Student: An aspartate stands among leucines and an isoleucine on the helical face we are looking at. The target is a DUF5082 domain-containing protein from Halobacillus, perhaps just one domain of it, and the binder is a nanobody, numbered sequentially along its chain.

Target: MSLLLSILKQDRYQKERELAELQDCQRELANLQDELIQQQSRVGEPELSPNTWHGARANEFNGSREDMTDAYRDISKTQMNRAQDEVEQKIGQIRQQLGYLGHQIAAERRRMEEEEEGA

Starting nanobody: QVQLQESGGGLVQPGGSLRLSCAASGDISSIYSRGWYRQSPGKQRELVATILSSGIAGHVYSVKGRFTISRENAKNAWYLQMNSLKPEDTGVYYCHAAQRGQPDSWGQGTQVTVSS

Predicted structure:
């Protein structure tokens, strides 16, 4: 058995597993982003205001609510998009590496067949 | 083109150790496998150990547990640590690189002699 062929196949197996894990991660990030966007709607909804609150307190409450809405928007759109882009980029890299491994495996199998015929 | 240069061979007693080094220069971007072959007197050149760019390494059964291939990315080098050497390990050792879209590259060889 060719040692090189054996470790090329092992590398392919490990990369196929890593690809599946990244694809799972990609789906989980998309689901989390959808959930955060849904919660953004609930964060922005009117809450029961205490009738005893006045001017400065009401302004502080509204300011805190706007800050929380902005934080949800940053997490759901900006930070999550960056994470999803990084995962997609890694998926692309692994797919390219799997393509290289396929060609290398085929080339090594041809070398082994030629050696058997010459033996 | 990639140029390979071996070092570290020599004469050693059975049970001794040697460390072979291979330095690579030139356009190394296409190398996907780095390895060591050996040719014993009267035999064909055989693969001894190989390591992929991913870090996955393999060794032939006759040297497993005694020889270890490793690489140092910062220096574009790879090594063969040979322990518990036996007379049957005697031969010329060649470093080797497999490349995408180019012929394999070989060093000129370094003699390893294990003798009482």
């Amino acid at each position: 058995m060719s040692l090189l062929l054996s470790i090329l196949k092992q590398d392919r197996y490990q990369k196929e597993r890593e690809l599946a894990e990244l694809q799972d991660c990609q789906r989980e990030l998309a689901n989390l982003q959808d959930e955060l966007i849904q919660q953004q709607s609930r964060v922005g909804e009117p809450e029961l205001s205490p009738n005893t609150w006045h001017g400065a307190r009401a302004n502080e409450f509204n300011g805190s609510r706007e800050d929380m809405t902005d934080a949800y928007r940053d997490i759901s759109k900006t930070q999550m998009n960056r994470a999803q882009d990084e995962v997609e980029q890694k998926i692309g890299q692994i797919r390219q590496q799997l393509g290289y491994l396929g060609h290398q495996i085929a080339a090594e199998r041809r070398r082994m067949e030629e050696e058997e015929e010459g033996a | 083109q990639v140029q390979l240069q071996e070092s570290g061979g020599g004469l050693v007693q059975p049970g001794g150790s040697l460390r072979l080094s291979c330095a690579a220069s030139g356009d190394i971007s296409s190398i996907y496998s780095r390895g060591w072959y050996r040719q014993s007197p009267g035999k064909q050149r055989e693969l001894v150990a190989t390591i992929l760019s991913s870090g996955i390494a393999g060794h032939v059964y006759s040297v497993k547990g005694r020889f270890t291939i490793s690489r140092e990315n910062a220096k574009n080098a790879w090594y063969l640590q040979m322990n518990s050497l036996k007379p049957e390990d005697t031969g010329v050792y060649y470093c080797h690189a497999a490349q995408r879209g180019q012929p394999d590259s070989w060093g000129q060889g370094t003699q390893v002699t294990v003798s009482s």

How do they meet?

Tutor: That aspartate is the target's Asp11, which takes a hydrogen bond from the nanobody's Ser54. Framework and CDR2 side chains cover the target's Leu3, Ile7 and Leu8, while CDR1 and CDR3 reach its Tyr100, Gln104 and Arg111. All structures here are computed, and all effects on binding are estimated from them, not measured.

Student: In CDR1, Tyr32 rests against the target's Gln104. What does Tyr32Ile do?

Tutor: That mutant is predicted to bind more weakly, and it has no reliable pose. A short, branched side chain probably cannot replace the ring's reach and broad surface.

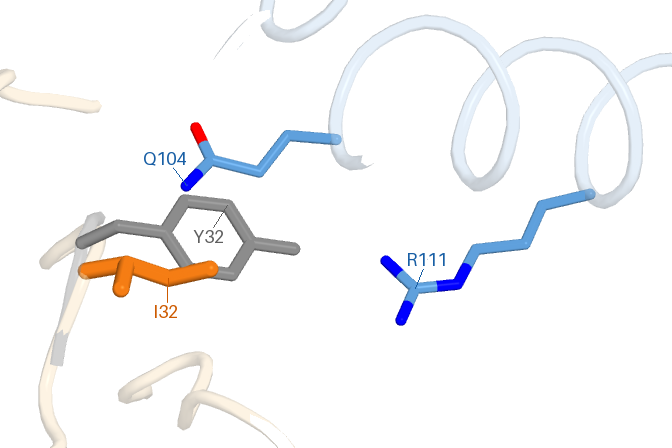
Tyr32Ile on the earlier pose near the target's Gln104 and Arg111, with the old side chain gray, the new one orange and target residues blue. Here and below, any dashes link polar atoms that lie close in one sampled model; only those that persist from model to model count as bonds in the text.

Student: What about Tyr32Thr/Ser33Ala/Asp104Phe? Besides Tyr32's contact, Ser33 grazes the target's Leu4, and the nanobody's Asp104 forms a salt bridge with the target's Arg111.

Tutor: Predicted binding is much weaker, with no dependable placement. Losing both the ring and the charge pair could be costly, but the three edits cannot be judged separately.

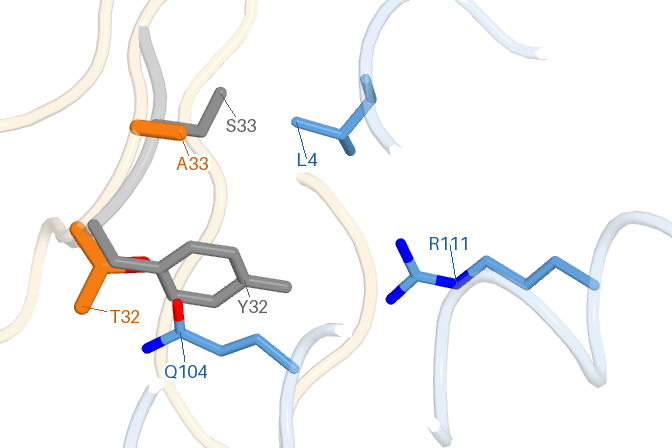
Tyr32Thr and Ser33Ala on the earlier pose, with the target's Leu4, Gln104 and Arg111.

Student: And Ala57Thr/Arg100Met/Gln102Gly? Ala57 brushes the target's Ile7, Arg100 in CDR3 lies against the target's Tyr100, and Gln102 has no lasting contact.

Tutor: Together they are predicted to be neutral, so the baseline stays. Met100 lies against the target's His103 and Gln104, and Tyr32 picks up its Leu8, while positions 57 and 102 contribute as little contact as before. Gains and losses may cancel.

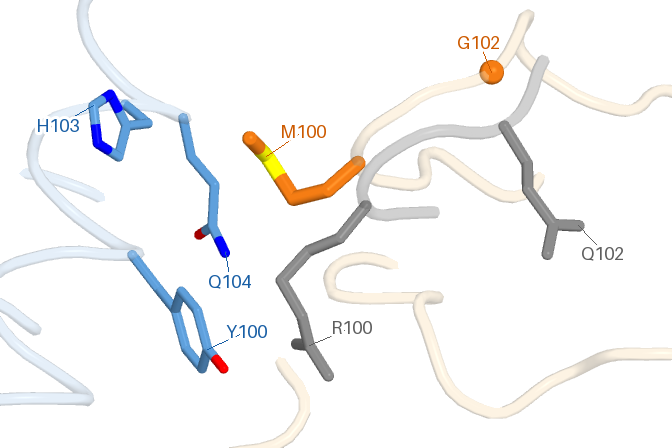
Arg100Met and Gln102Gly, with the target's Tyr100, His103 and Gln104.

Student: Ile56 in CDR2 covers the target's Ile7, Gln10 and Asp11. How does Ile56Val fare?

Tutor: It is predicted to be deleterious, and the pose becomes uncertain. Valine is one carbon shorter, which suggests that isoleucine's full length is needed to span those residues.

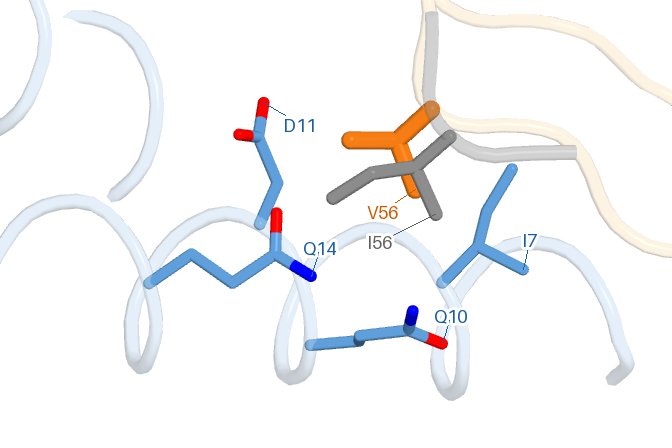
Ile56Val, with the target's Ile7, Gln10, Asp11 and Gln14.

Student: Nearby, Gly58 only skims the target's Leu3 and Ile7. What happens with Gly58Leu?

Tutor: Predicted binding is weaker, and no clear pose emerges. Leucine may crowd the helix, or the nanobody's backbone may need glycine's freedom there.

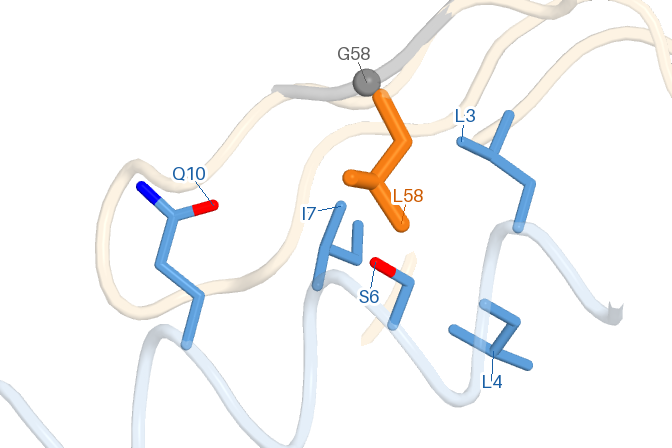
Gly58Leu on the earlier pose, with the target's Leu3, Leu4, Ser6, Ile7 and Gln10.

Student: Take Ser33Ile/Gln99Ser/Gln102Gly. Ser33 just reaches the target's Leu4, and neither CDR3 glutamine keeps a steady contact.

Tutor: This mutant is predicted to bind more tightly and becomes the baseline, with all three edits. Ile33 packs against Leu4, while Ser99 and Gly102 make no regular contact. Pairing nonpolar side chains is a plausible gain, though this mutant alone cannot assign the credit.

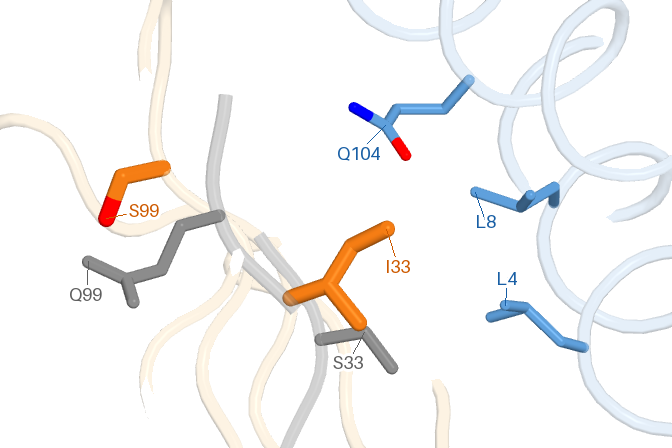
Ser33Ile and Gln99Ser, with the target's Leu4, Leu8 and Gln104.

Student: What of Ala57Met, where alanine hardly meets the target's Ile7?

Tutor: The edit is predicted to be beneficial and joins the baseline. Methionine meets Ile7 just as faintly, so the contacts do not explain the gain.

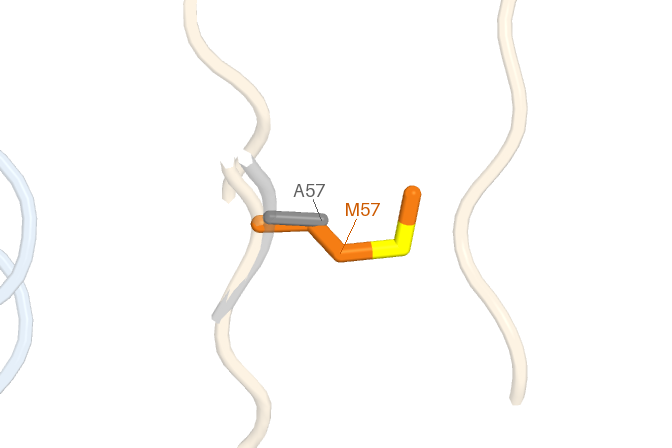
Ala57Met, with no target residue close enough to be drawn.

Student: Leu52 in CDR2 sits against the target's Ile7, Leu8 and Asp11. What does Leu52Pro do?

Tutor: It is predicted to be highly damaging, leaving no trustworthy pose. Proline offers less reach and restricts the backbone, so it probably disturbs both the packing and the loop carrying Ser54.

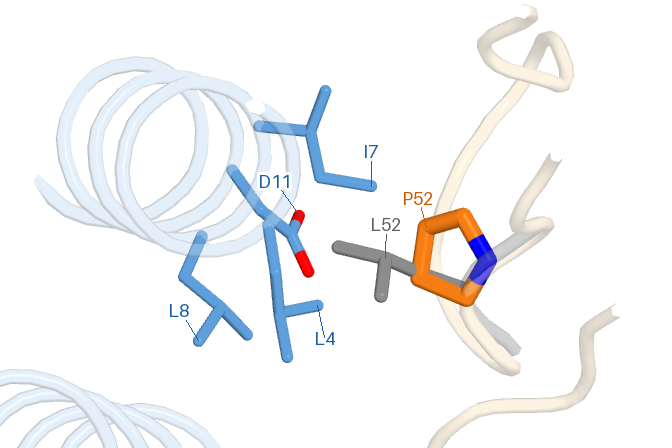
Leu52Pro on the earlier pose, with the target's Leu4, Ile7, Leu8 and Asp11.

Student: And Arg100Leu, replacing the arginine that leans on the target's Tyr100?

Tutor: Predicted binding is about the same, and the baseline keeps arginine. Leu100 contacts the target's Tyr100, Leu101 and Gln104, but the nanobody's Tyr32 loses its contact with Leu101. That looks like an even trade, and the positive charge seems dispensable.

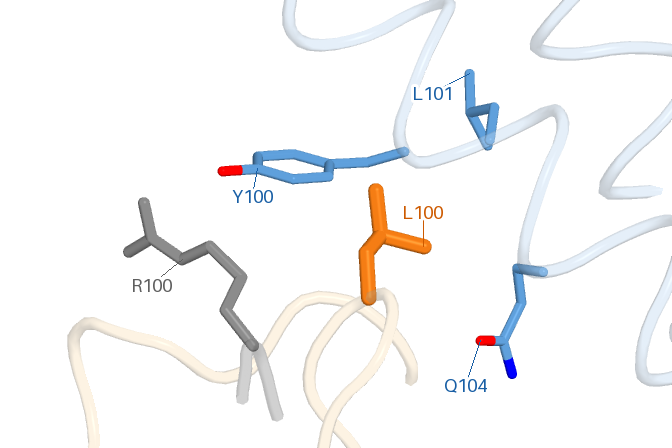
Arg100Leu, with the old binder laid onto the new pose beside the target's Tyr100, Leu101 and Gln104.

Student: In this baseline, Ile33 packs against the target's Leu4 and Gln104. How about Ile33Val?

Tutor: The mutant is predicted to bind more weakly. Valine only grazes Leu4, Leu8 and Gln104, and the nanobody's Thr50 loses the target's Leu3. Since only position 33 changes, isoleucine's extra carbon appears to help fill this space.

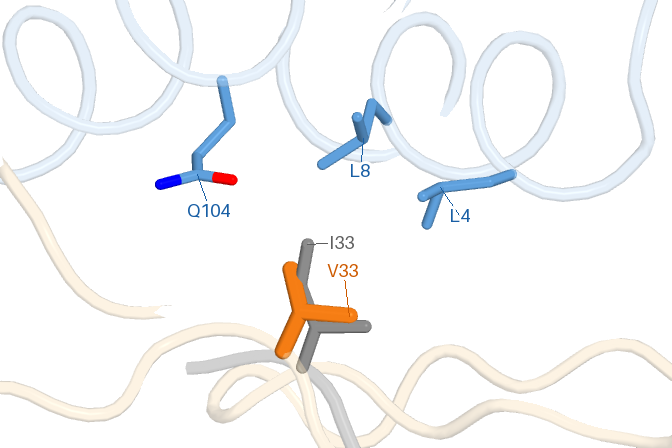
Ile33Val, with the target's Leu4, Leu8 and Gln104.

Student: What about Leu52Ile, at the leucine touching the target's Ile7, Leu8 and Asp11?

Tutor: Predicted binding is far weaker. Ile52 keeps Ile7 and Asp11 but misses Leu8, and a hydrogen bond that the baseline's Tyr32 makes to Asp11 disappears. The two side chains are the same size, so branching next to the backbone is the likely problem.

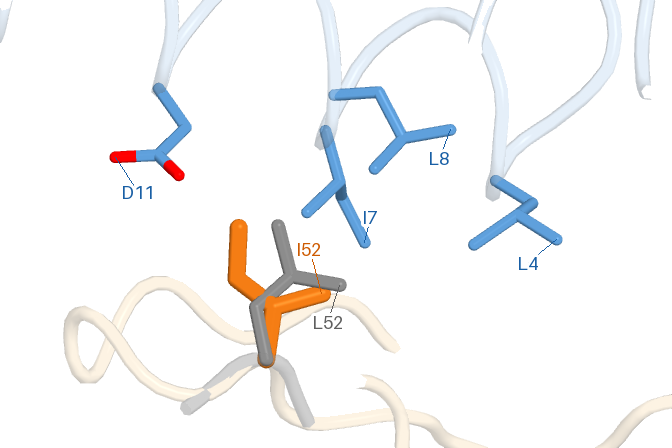
Leu52Ile, with the target's Leu4, Ile7, Leu8 and Asp11.

Student: His59 in CDR2 lightly touches the target's Leu3. What comes of His59Arg?

Tutor: It is predicted to be deleterious. Arginine touches Leu3 just as lightly, and Thr50 loses its own contact there. A charge may be unwelcome beside that leucine, but the evidence is thin.

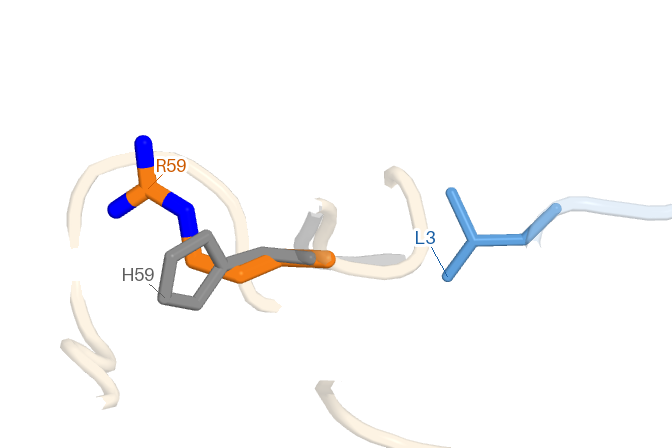
His59Arg, with the target's Leu3.

Student: Consider Ile33Arg/Ile56Val/Met57Ala. Ile33 contacts the target's Leu4 and Gln104, Ile56 its Ile7, Gln10, Asp11 and Gln14, and Met57 brushes Ile7.

Tutor: This mutant is predicted to bind much more weakly, and its placement is unreliable. Valine at 56 and alanine at 57 each fared worse in earlier single comparisons. Arginine beside Leu4 may add to the cost, but its share is unknown.

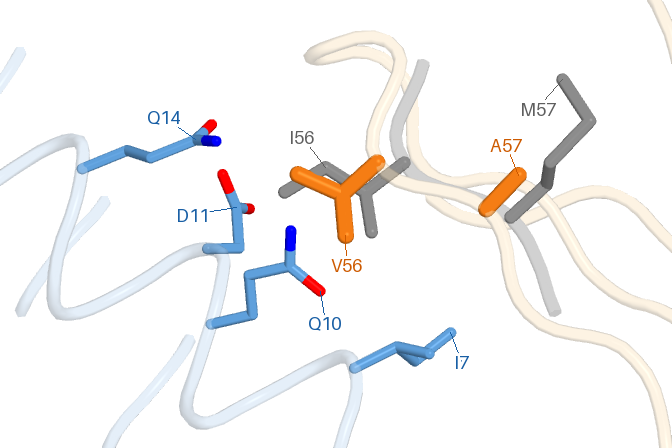
Ile56Val and Met57Ala, with the target's Ile7, Gln10, Asp11 and Gln14.

Student: What does Arg100Met do by itself on this baseline, where arginine still rests on the target's Tyr100?

Tutor: It is predicted to be advantageous and is carried forward. Met100 packs against the target's Gln96, Gln97 and Tyr100. Tyr32 gains Gln97 and Ile33 gains Tyr100, while Ile33 gives up Leu4 and Thr50 gives up Leu3. A flexible, uncharged chain may let the nanobody settle differently against this helix. Leucine brought no gain, nor did methionine among other edits earlier, so both shape and context seem to matter.

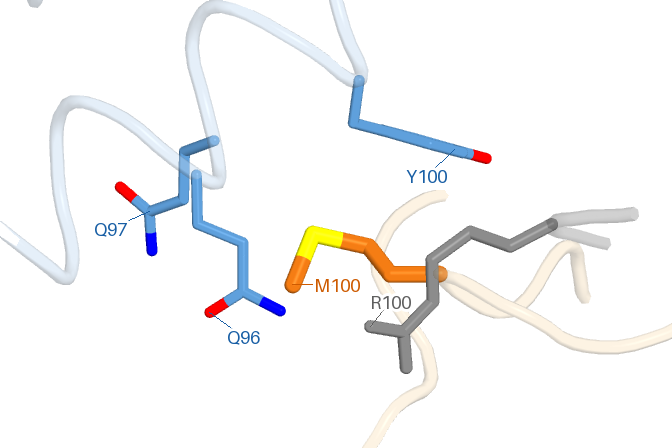
Arg100Met, with the target's Gln96, Gln97 and Tyr100.

Student: And Tyr32Arg/Thr50Ile/Ile56His? Tyr32 now hydrogen-bonds to the target's Asp11 and packs against its Gln97, Tyr100 and Leu101. Thr50 contacts Ile7, and Ile56 contacts Ile7, Gln10 and Asp11.

Tutor: The combination is predicted to be severely damaging, with no convincing pose. Arginine could in principle pair with Asp11, but three packing residues change at once, probably spoiling the fit. No single edit can be blamed.

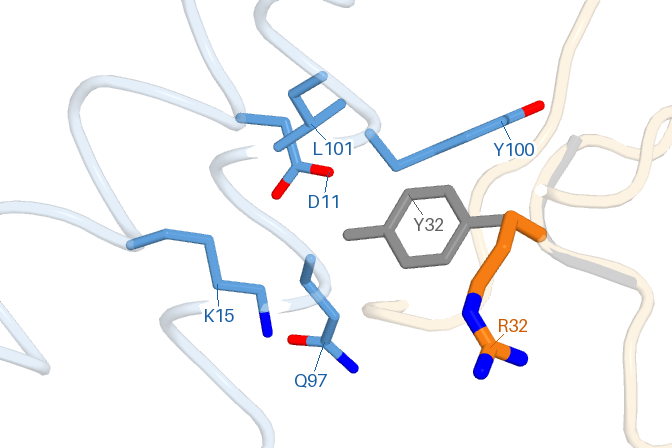
Tyr32Arg on the earlier pose, with the target's Asp11, Lys15, Gln97, Tyr100 and Leu101.

Student: What about Leu52Met, with leucine still against the target's Ile7, Leu8 and Asp11?

Tutor: It is predicted to be tolerated, with no clear gain, so leucine stays. Met52 keeps Ile7 and Asp11 and misses Leu8, as isoleucine did. Losing Leu8 therefore seems insufficient to explain isoleucine's result. Methionine and leucine are both unbranched next to the backbone, which may be what counts.

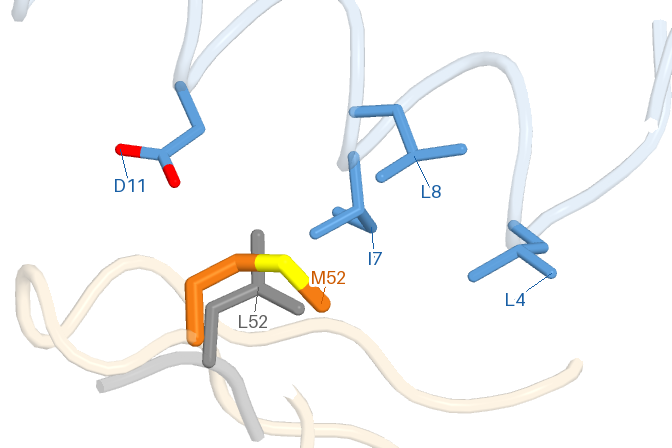
Leu52Met, with the target's Leu4, Ile7, Leu8 and Asp11.

Student: Which design comes out best?

Tutor: The one carrying Ser33Ile/Ala57Met/Gln99Ser/Arg100Met/Gln102Gly. It is predicted to bind far more tightly than the start, and its interface is modelled with confidence.

Final nanobody: QVQLQESGGGLVQPGGSLRLSCAASGDISSIYIRGWYRQSPGKQRELVATILSSGIMGHVYSVKGRFTISRENAKNAWYLQMNSLKPEDTGVYYCHAASMGGPDSWGQGTQVTVSS

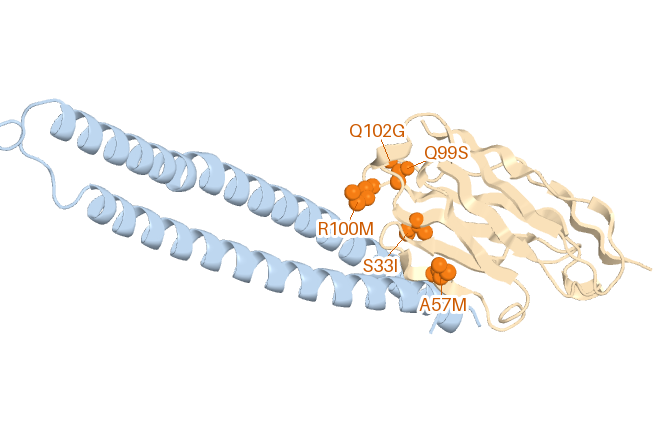
The whole final complex, with the target pale blue, the nanobody pale orange and the side chains that differ from the start as orange spheres.

Student: So what does this target want from a binder?

Tutor: The predictions favor close, mostly nonpolar packing around the target's Ile7 and Leu8, with hydrogen bonds to its Asp11 from the nanobody's Tyr32 and Ser54. That packing calls for leucine or methionine at 52 and isoleucine at 56. Thr50 also covers Ile7, and framework Leu47 covers Leu3, though neither was changed alone.

Along the target's Gln96, Gln97, Tyr100 and Leu101, the predictions favor the nanobody's Tyr32, Ile33 and Met100. They also prefer methionine to alanine at 57, for reasons the contacts leave open. They argue against losing the ring at 32, shortening 33 or 56 to valine, and placing proline or isoleucine at 52, leucine at 58 or arginine at 59.